Engineer: The target is a fibronectin type-III domain-containing protein from Photorhabdus: MAQIQINPNQATDIYNNGNILIPSYQPHLGIKNVGLAPVKVSSHWAPPFGDYTQYSVIEVPPGEVGILLPPPNLIYFFKVTATNLSGFLTAKIEMEVGTHNTPPWK

The starting antibody Fv, numbered sequentially along each chain, is: VH: DVQLKQSGPGLVQPSQSLSITCTVSGFSLTSYHVHWVRQSPGKGLEWLGVIFDKGGTLYNAAFISRLTISKDNSKSQVFFKMNSLQANDTGIYYCGRSTDDYYLDYWGQGTSVTVSS VL: DIQMTQTTSSLSASLGDRVTISCRASQDAKELVNWYQQKPDGTVKLLIYYASKLHSGVPSRFSGSGSGTDYSLTISNLEQEDIATYFCQQVGDDSLTFGGGTKLEIK

Modelled complex:
């Protein structure tokens, strides 16, 4: 499980999945905050030839674990973004991908 | 009035466990983080770990295998337990509070710990 | 991890003097450096946070400065109660490492 670092006030995509022709179910994501900065984790979806819109969001405080639930339906384009909510600290997270039906760390 | 009061000094046999209680007053453990820092002759001040206002913990990697920090918010108590002590763990152990700004604005009085052979 | 070095371990000065205590970071600490005072009885208090900000209730004769890797604490008009050991601490890479301390004595 690799550590993802996010600079102050920045965001990074931590999961991407998409197919313009064939939509798919998306997985649960588990996020462990292993740093001192709070992190926001948001999922977004898009249709073919459309813009992303936010589906869900969680906040993962320092030292905690969050589970991001997938949409229940088939999705053409799906991404998950982690945002460092600190203006001065680097955020550090660990991520694990589950399945559509099963969160990680079971 | 903000205060962190630590349990008294201890003599610990090698390979045994150290337990310290930090009892706080003047603030809520649901609004502040509590850190543990030790001072030793060989390494000066070392940050050991933190328990966050929301209950998560983070430990210095050198101590993660033998250190547990926990708390009871209703009793205003933070618990420090470190296993497998050796002579170089002798020192003064402090608790201190912060918010998300991570400067320790109030400290406990310190607990002197001696690990005798 | 950012290592903090206070090369002067002991410093002697006279009452009324202006004293500067230095702290060097092994890499850019982003001005996220705190200063603490440890009295001889073991009591620890925060003096300065984020390189230059004076903590509430701390006498104005204390000041902090610095950027990048070089930080300092200045005590103007030294008083007897300032006999203590002074520690810097960084939050810049969130490892929370301390300097080795500078013991201040009045001659």
């Amino acid at each position: 499980m690799a550590q993802i670092q996010i600079n102050p006030n920045q965001a990074t995509d931590i999961y991407n999945n998409g197919n313009i022709l064939i939509p798919s179910y998306q997985p649960h994501l588990g996020i462990k905050n292993v740093g001192l900065a709070p992190v926001k984790v948001s999922s977004h979806w898009a249709p073919p030839f459309g813009d992303y819109t936010q589906y869900s969001v969680i906040e993962v405080p320092p030292g905690e674990v969050g589970i991001l639930l997938p949409p229940p339906n088939l999705i053409y384009f799906f991404k998950v973004t982690a945002t460092n909510l600190s203006g001065f600290l680097t955020a550090k997270i660990e991520m694990e991908v589950g399945t559509h039906n099963t969160p990680p760390w079971k | 009035d903000v205060q962190l009061k630590q349990s008294g000094p201890g003599l610990v046999q090698p390979s045994q466990s150290l337990s310290i209680t930090c009892t706080v007053s003047g603030f809520s453990l649901t609004s502040y983080h509590v850190h543990w820092v030790r001072q030793s002759p060989g390494k000066g001040l070392e940050w050991l770990g933190v328990i966050f206002d929301k209950g998560g913990t983070l430990y210095n990697a050198a101590f993660i295998s033998r250190l547990t920090i926990s708390k009871d918010n209703s009793k205003s108590q933070v618990f420090f337990k470190m296993n497998s002590l050796q002579a170089n763990d002798t020192g003064i152990y402090y608790c201190g509070r912060s918010t998300d700004d991570y400067y320790l604005d109030y400290w406990g009085q310190g607990t002197s710990v001696t690990v005798s052979s | 991890d950012i290592q903090m070095t206070q090369t002067t371990s002991s410093l002697s000065a006279s009452l009324g003097d202006r004293v500067t205590i230095s702290c060097r970071a092994s890499q850019d600490a982003k001005e996220l450096v705190n200063w603490y005072q440890q009295k001889p009885d073991g009591t620890v208090k925060l003096l300065i946070y984020y390189a230059s900000k004076l903590h509430s209730g701390v006498p104005s004769r204390f000041s902090g400065s610095g950027s990048g890797t070089d930080y300092s604490l200045t005590i103007s008009n030294l008083e007897q109660e300032d006999i203590a050991t002074y520690f810097c601490q960084q939050v810049g890479d969130d490892s929370l490492t301390f300097g080795g301390g500078t013991k201040l004595e009045i001659k």

Analyst: Every structure and binding call here is predicted rather than measured.

Engineer: VH Phe52 rests against target Leu36, Pro62 and Gly63, while VL Asp94 contacts target Leu36 and forms a salt bridge with Lys92. Tell me what VH F52L/VL D94Q does to affinity.

Analyst: Lowers it sharply, by prediction. No reliable bound arrangement emerges. Losing the charge pair may contribute, but the mutations cannot be separated.

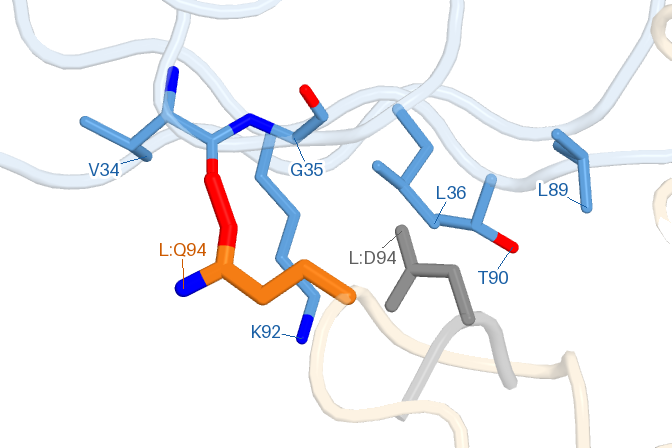
VL D94Q near target Leu36 and Lys92, with the old side chain gray, the new one orange and target residues blue. Dashes in these pictures mark polar contacts in a single prediction; only those that persist from model to model count as bonds in the text.

Engineer: VH Tyr102 contacts target Leu36 and Leu89 and hydrogen-bonds to Leu36's backbone; VL Leu32 meets target Phe88. Give me a call on VH Y102F/VL L32Q: keep, cut, or indifferent?

Analyst: Cut; predicted binding worsens greatly, and the docking becomes uncertain. Phenylalanine lacks the hydrogen-bonding hydroxyl, and glutamine makes a hydrophobic contact polar. Either could hurt.

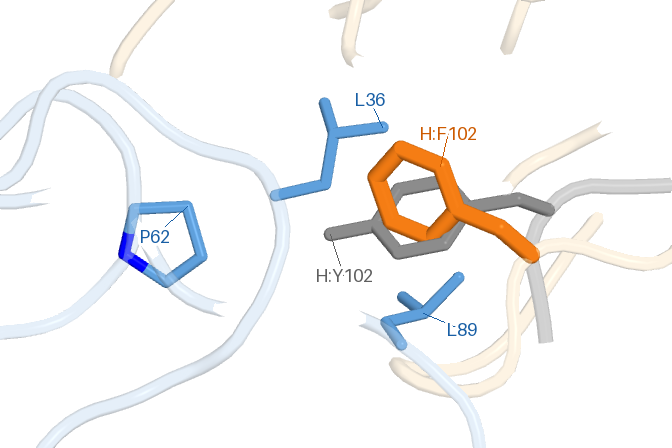
VH Y102F near target Leu36, Pro62 and Leu89.

Engineer: VH Gly55 grazes target Glu64, and VL Tyr50 lies against target Phe88. Would the antibody bind better or worse after VH G55Y/VL Y50F?

Analyst: Worse, as modelled. Both contacts persist, and VH Asp101 gains one with target Phe88, so the contacts don't explain the decline.

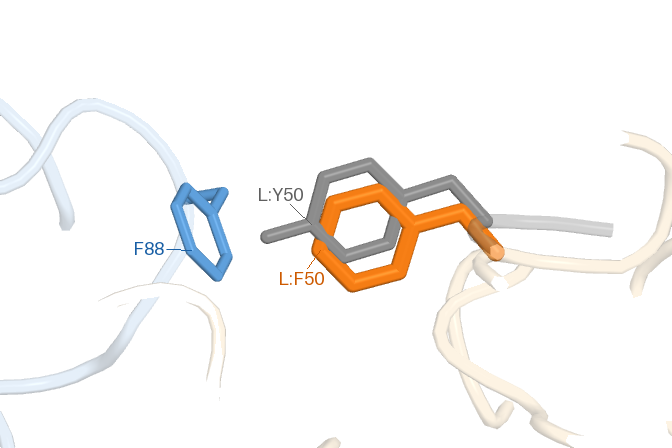
VL Y50F with target Phe88.

Engineer: Back to VH Phe52, on target Leu36, Pro62 and Gly63, and VL Leu32, on target Phe88. Does binding get worse or better with VH F52M/VL L32M?

Analyst: Better, the prediction says, and this becomes the baseline. VH Met52 retains only target Pro62, which VH Leu58 now also reaches, and VL Met32 stays on target Phe88. Flexible methionines may fit more comfortably, though neither earns individual credit.

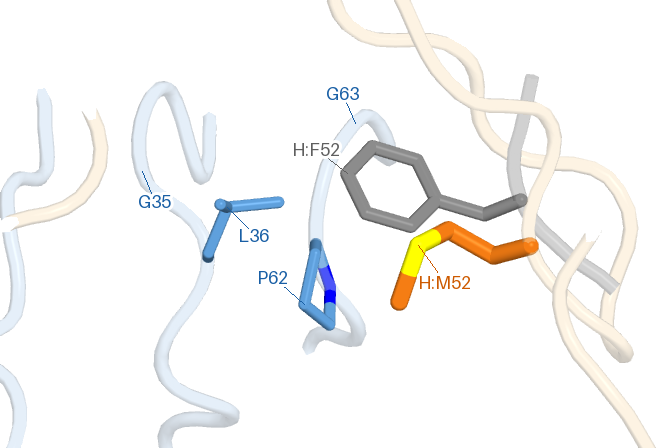
VH F52M near target Leu36, Pro62 and Gly63.

Engineer: VL Tyr50 now only brushes target Phe88. Tell me what VL Y50F alone does to affinity.

Analyst: Leaves predicted affinity about unchanged, so the baseline keeps tyrosine. The phenylalanine makes no lasting contact, suggesting the hydroxyl matters little here.

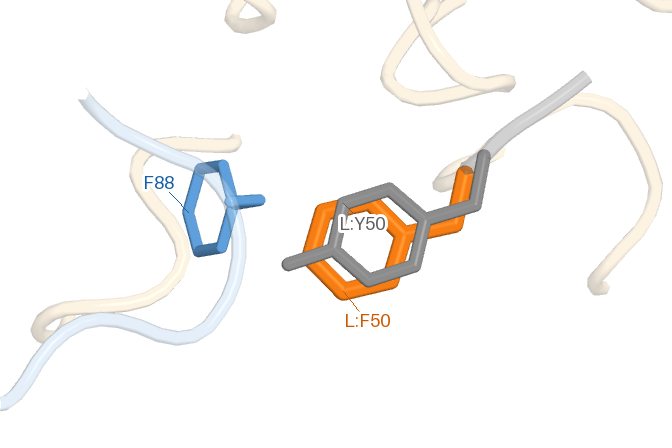
VL Y50F with target Phe88.

Engineer: VH Lys54 leans on target Pro61. Is VH K54H a keep, a cut, or indifferent?

Analyst: Cut; computed binding is much worse. Histidine contacts target Pro61, Pro62 and Glu64 and hydrogen-bonds to Pro62's backbone, so lost contact isn't the explanation. Perhaps lysine's positive charge suits the nearby target Glu59 and Glu64.

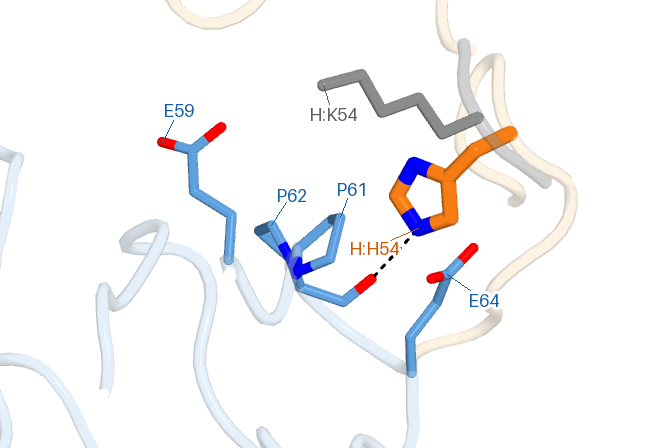
VH K54H near target Glu59, Pro61, Pro62 and Glu64.

Engineer: VH Thr57 skims target Gly63, and VH Asp101 skims target Phe88. Would binding be better or worse after VH T57H/D101V?

Analyst: Far worse, in the prediction. Histidine still skims Gly63, while valine has no stable contact. Such small contact changes leave the loss unexplained.

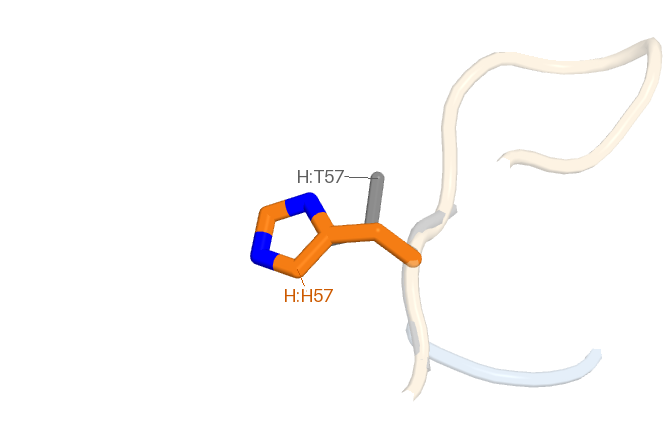
VH T57H, with no target residue close enough to draw.

Engineer: VL Ser95 has no consistent target contact. Can you tell me whether binding gets worse or better with VL S95H?

Analyst: Better, as computed, so it joins the baseline. Histidine only grazes target Leu36, but its loop, CDR-L3, engages differently. VL Val91 reaches target Leu89, and VL Asp93 hydrogen-bonds to the backbones of target Leu36 and Thr90. Meanwhile VL Asp94 and Leu96 ease off target Leu36, and VH Leu58 off target Pro62. The benefit is probably indirect.

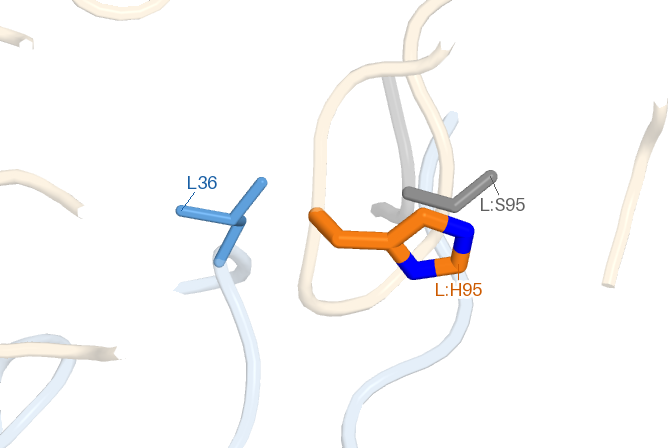
VL S95H beside target Leu36.

Engineer: VH Leu58 covers target Val34, Gly35, Leu36 and Gly63. Tell me what VH L58N does to affinity.

Analyst: Lowers predicted affinity greatly. Asparagine keeps the Leu36 contact and hydrogen-bonds to the other three backbones. Those bonds may not repay the cost of shedding water and losing leucine's hydrophobic cover.

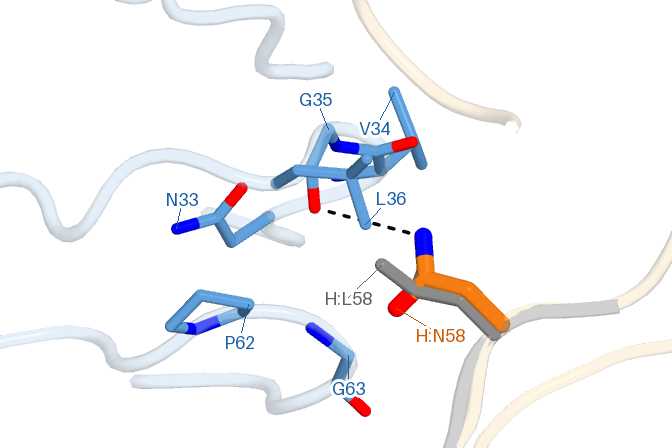
VH L58N near target Val34, Gly35, Leu36 and Gly63.

Engineer: VL Ala51 makes no sustained contact with the target. Your call on VL A51I: keep, cut, or indifferent?

Analyst: Indifferent; modelled binding is essentially flat, and alanine stays. Isoleucine doesn't engage either, presumably sitting too far away.

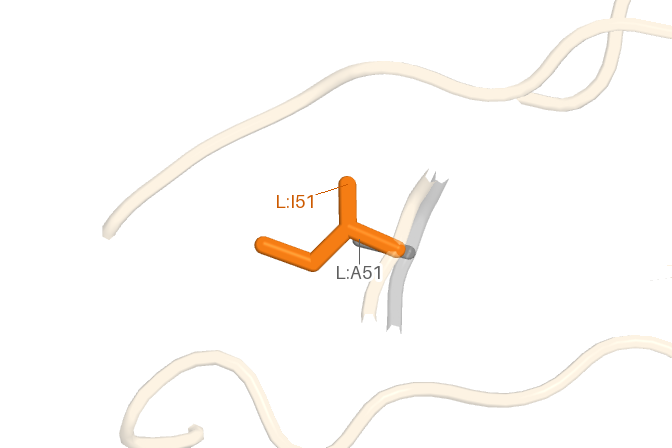
VL A51I, with no target residue close enough to draw.

Engineer: VH Gly56 lightly touches target Pro62, Gly63 and Glu64, and VL Leu96 brushes target Leu36. Better or worse after VH G56S/VL L96W?

Analyst: Much worse, by prediction, with no dependable placement on the target. Serine might disturb a turn that needs glycine, or tryptophan might crowd the interface; this step cannot distinguish them.

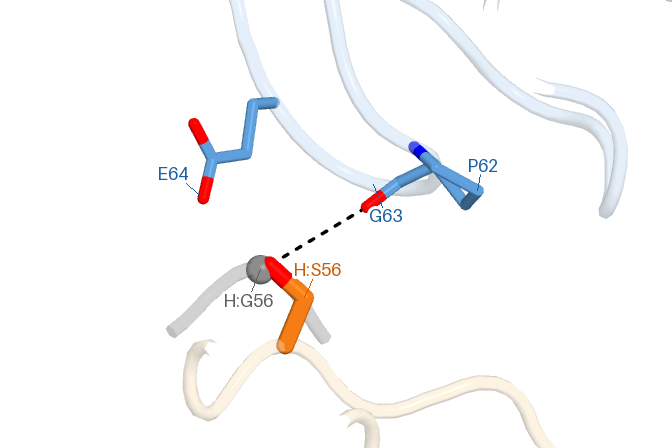
VH G56S near target Pro62, Gly63 and Glu64.

Engineer: VL Ala29 has no regular target contact, while VL Met32 sits against target Phe88. Does binding get worse or better with VL A29G/M32Y?

Analyst: Better, the prediction suggests, and both enter the baseline. Glycine stays out of contact, and tyrosine keeps the Phe88 contact. Pairing aromatic rings may help, but so might a more flexible loop.

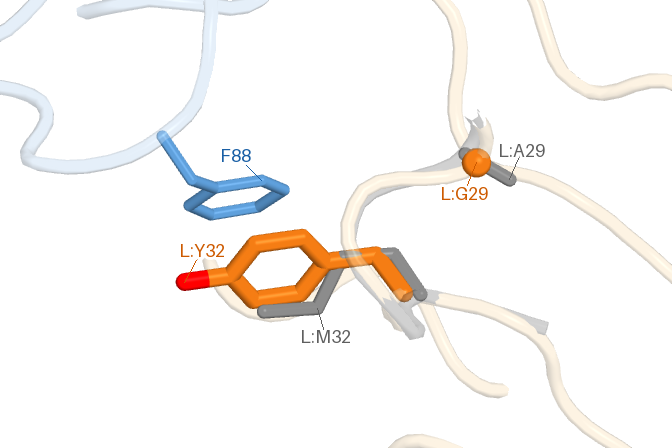
VL A29G/M32Y with target Phe88.

Engineer: VH Lys54 contacts target Pro61, and VH Leu58 spans target Val34, Gly35, Leu36 and Gly63. Tell me what VH K54Q/L58M does to affinity.

Analyst: Lowers it, as modelled. Methionine preserves leucine's contacts, but glutamine leaves Pro61 and merely brushes target Glu64. Losing lysine's packing or charge is a plausible cause, though methionine could share the blame.

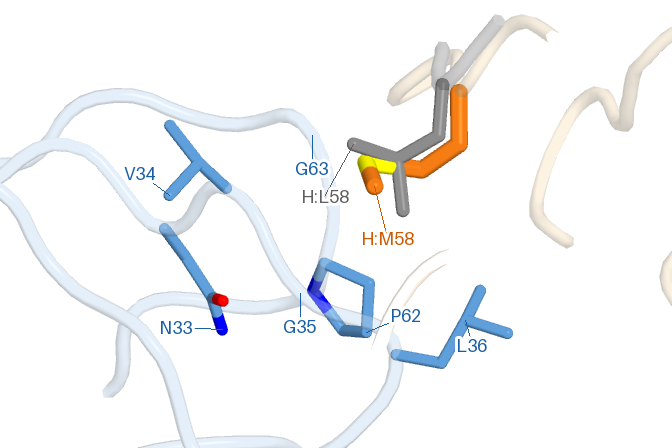
VH L58M near target Val34, Gly35, Leu36 and Gly63.

Engineer: VH Gly56 skims target Pro62, Gly63 and Glu64, and VH Thr57 just reaches that Gly63. Give me a call on VH G56N/T57N: keep, cut, or indifferent?

Analyst: Cut; expected binding falls steeply. VH Asn56 presses against target Gly63 and Glu64 and hydrogen-bonds to Gly63's backbone, while VH Asn57 remains marginal. Glycine may permit a backbone shape that serine and asparagine strain, but neither replacement appears alone.

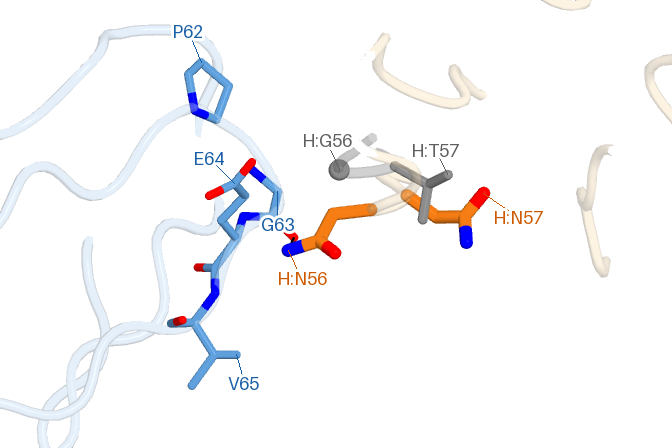
VH G56N/T57N near target Pro62, Gly63 and Glu64.

Engineer: VH Leu58 still covers target Val34, Gly35, Leu36 and Gly63, and VL Lys30 grazes target Phe88. Would the antibody bind better or worse after VH L58H/VL K30Y?

Analyst: Far worse, as computed. Histidine keeps leucine's contacts, adds target Pro62 and hydrogen-bonds to the Gly35 and Gly63 backbones. Tyrosine finds no lasting contact, and VL Asp93 loses its hydrogen bond to target Thr90. As with asparagine, a polar group may suit VH position 58 poorly, although the VL mutation could contribute.

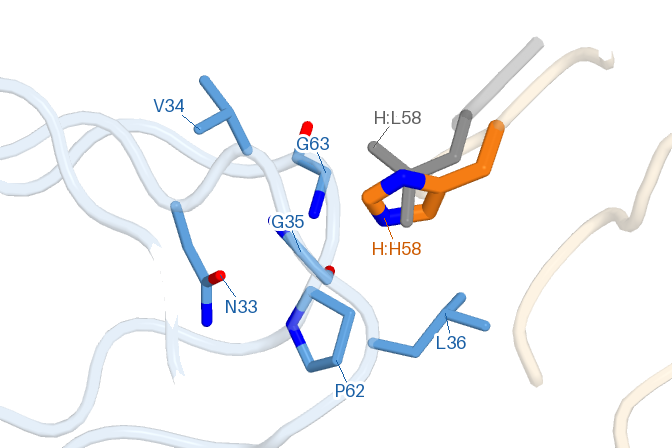
VH L58H near target Val34, Gly35, Leu36, Pro62 and Gly63.

Engineer: Which design comes out best overall?

Analyst: The one carrying VH F52M and VL A29G/L32Y/S95H, with a confidently modelled interface and far better predicted binding than the start: VH: DVQLKQSGPGLVQPSQSLSITCTVSGFSLTSYHVHWVRQSPGKGLEWLGVIMDKGGTLYNAAFISRLTISKDNSKSQVFFKMNSLQANDTGIYYCGRSTDDYYLDYWGQGTSVTVSS VL: DIQMTQTTSSLSASLGDRVTISCRASQDGKEYVNWYQQKPDGTVKLLIYYASKLHSGVPSRFSGSGSGTDYSLTISNLEQEDIATYFCQQVGDDHLTFGGGTKLEIK

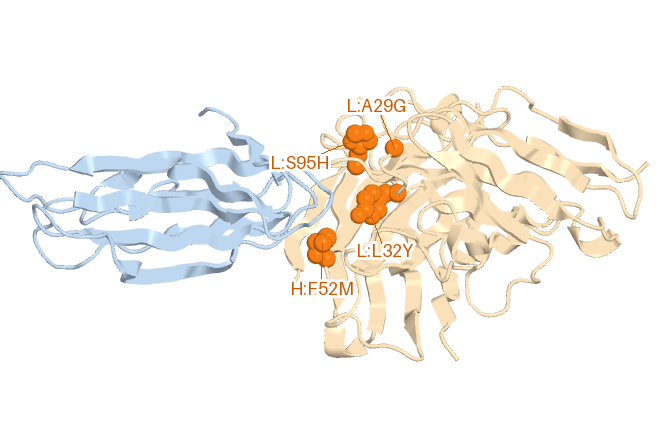
The final complex, with the target pale blue, the binder pale orange and side chains that differ from the start as orange spheres.

Engineer: What does this target want from a binder?

Analyst: The predictions favor hydrophobic cover over its loops, supported by selected polar contacts. In VH, that means methionine at 52 on target Pro62, lysine at 54 on Pro61, and leucine at 58 across Val34, Gly35, Leu36 and Gly63. VH Tyr102 meets target Leu36 and Leu89 and hydrogen-bonds to Leu36's backbone.

In VL, the favored design sets Tyr32 against target Phe88, and Val91 against target Phe88 and Leu89. VL Asp93 bonds to the target backbone at Leu36 and Thr90, apparently helped by VL His95, and VL Asp94 pairs with target Lys92.

The predictions argue against histidine at VH 54 and polar replacements at VH 58. Paired mutations also suggest caution about replacing VH Gly55 or Gly56, removing the VH Tyr102 hydroxyl or neutralizing VL Asp94. Extra hydrogen bonds alone are a poor guide: every step that adds them from CDR-H2 has much weaker predicted binding.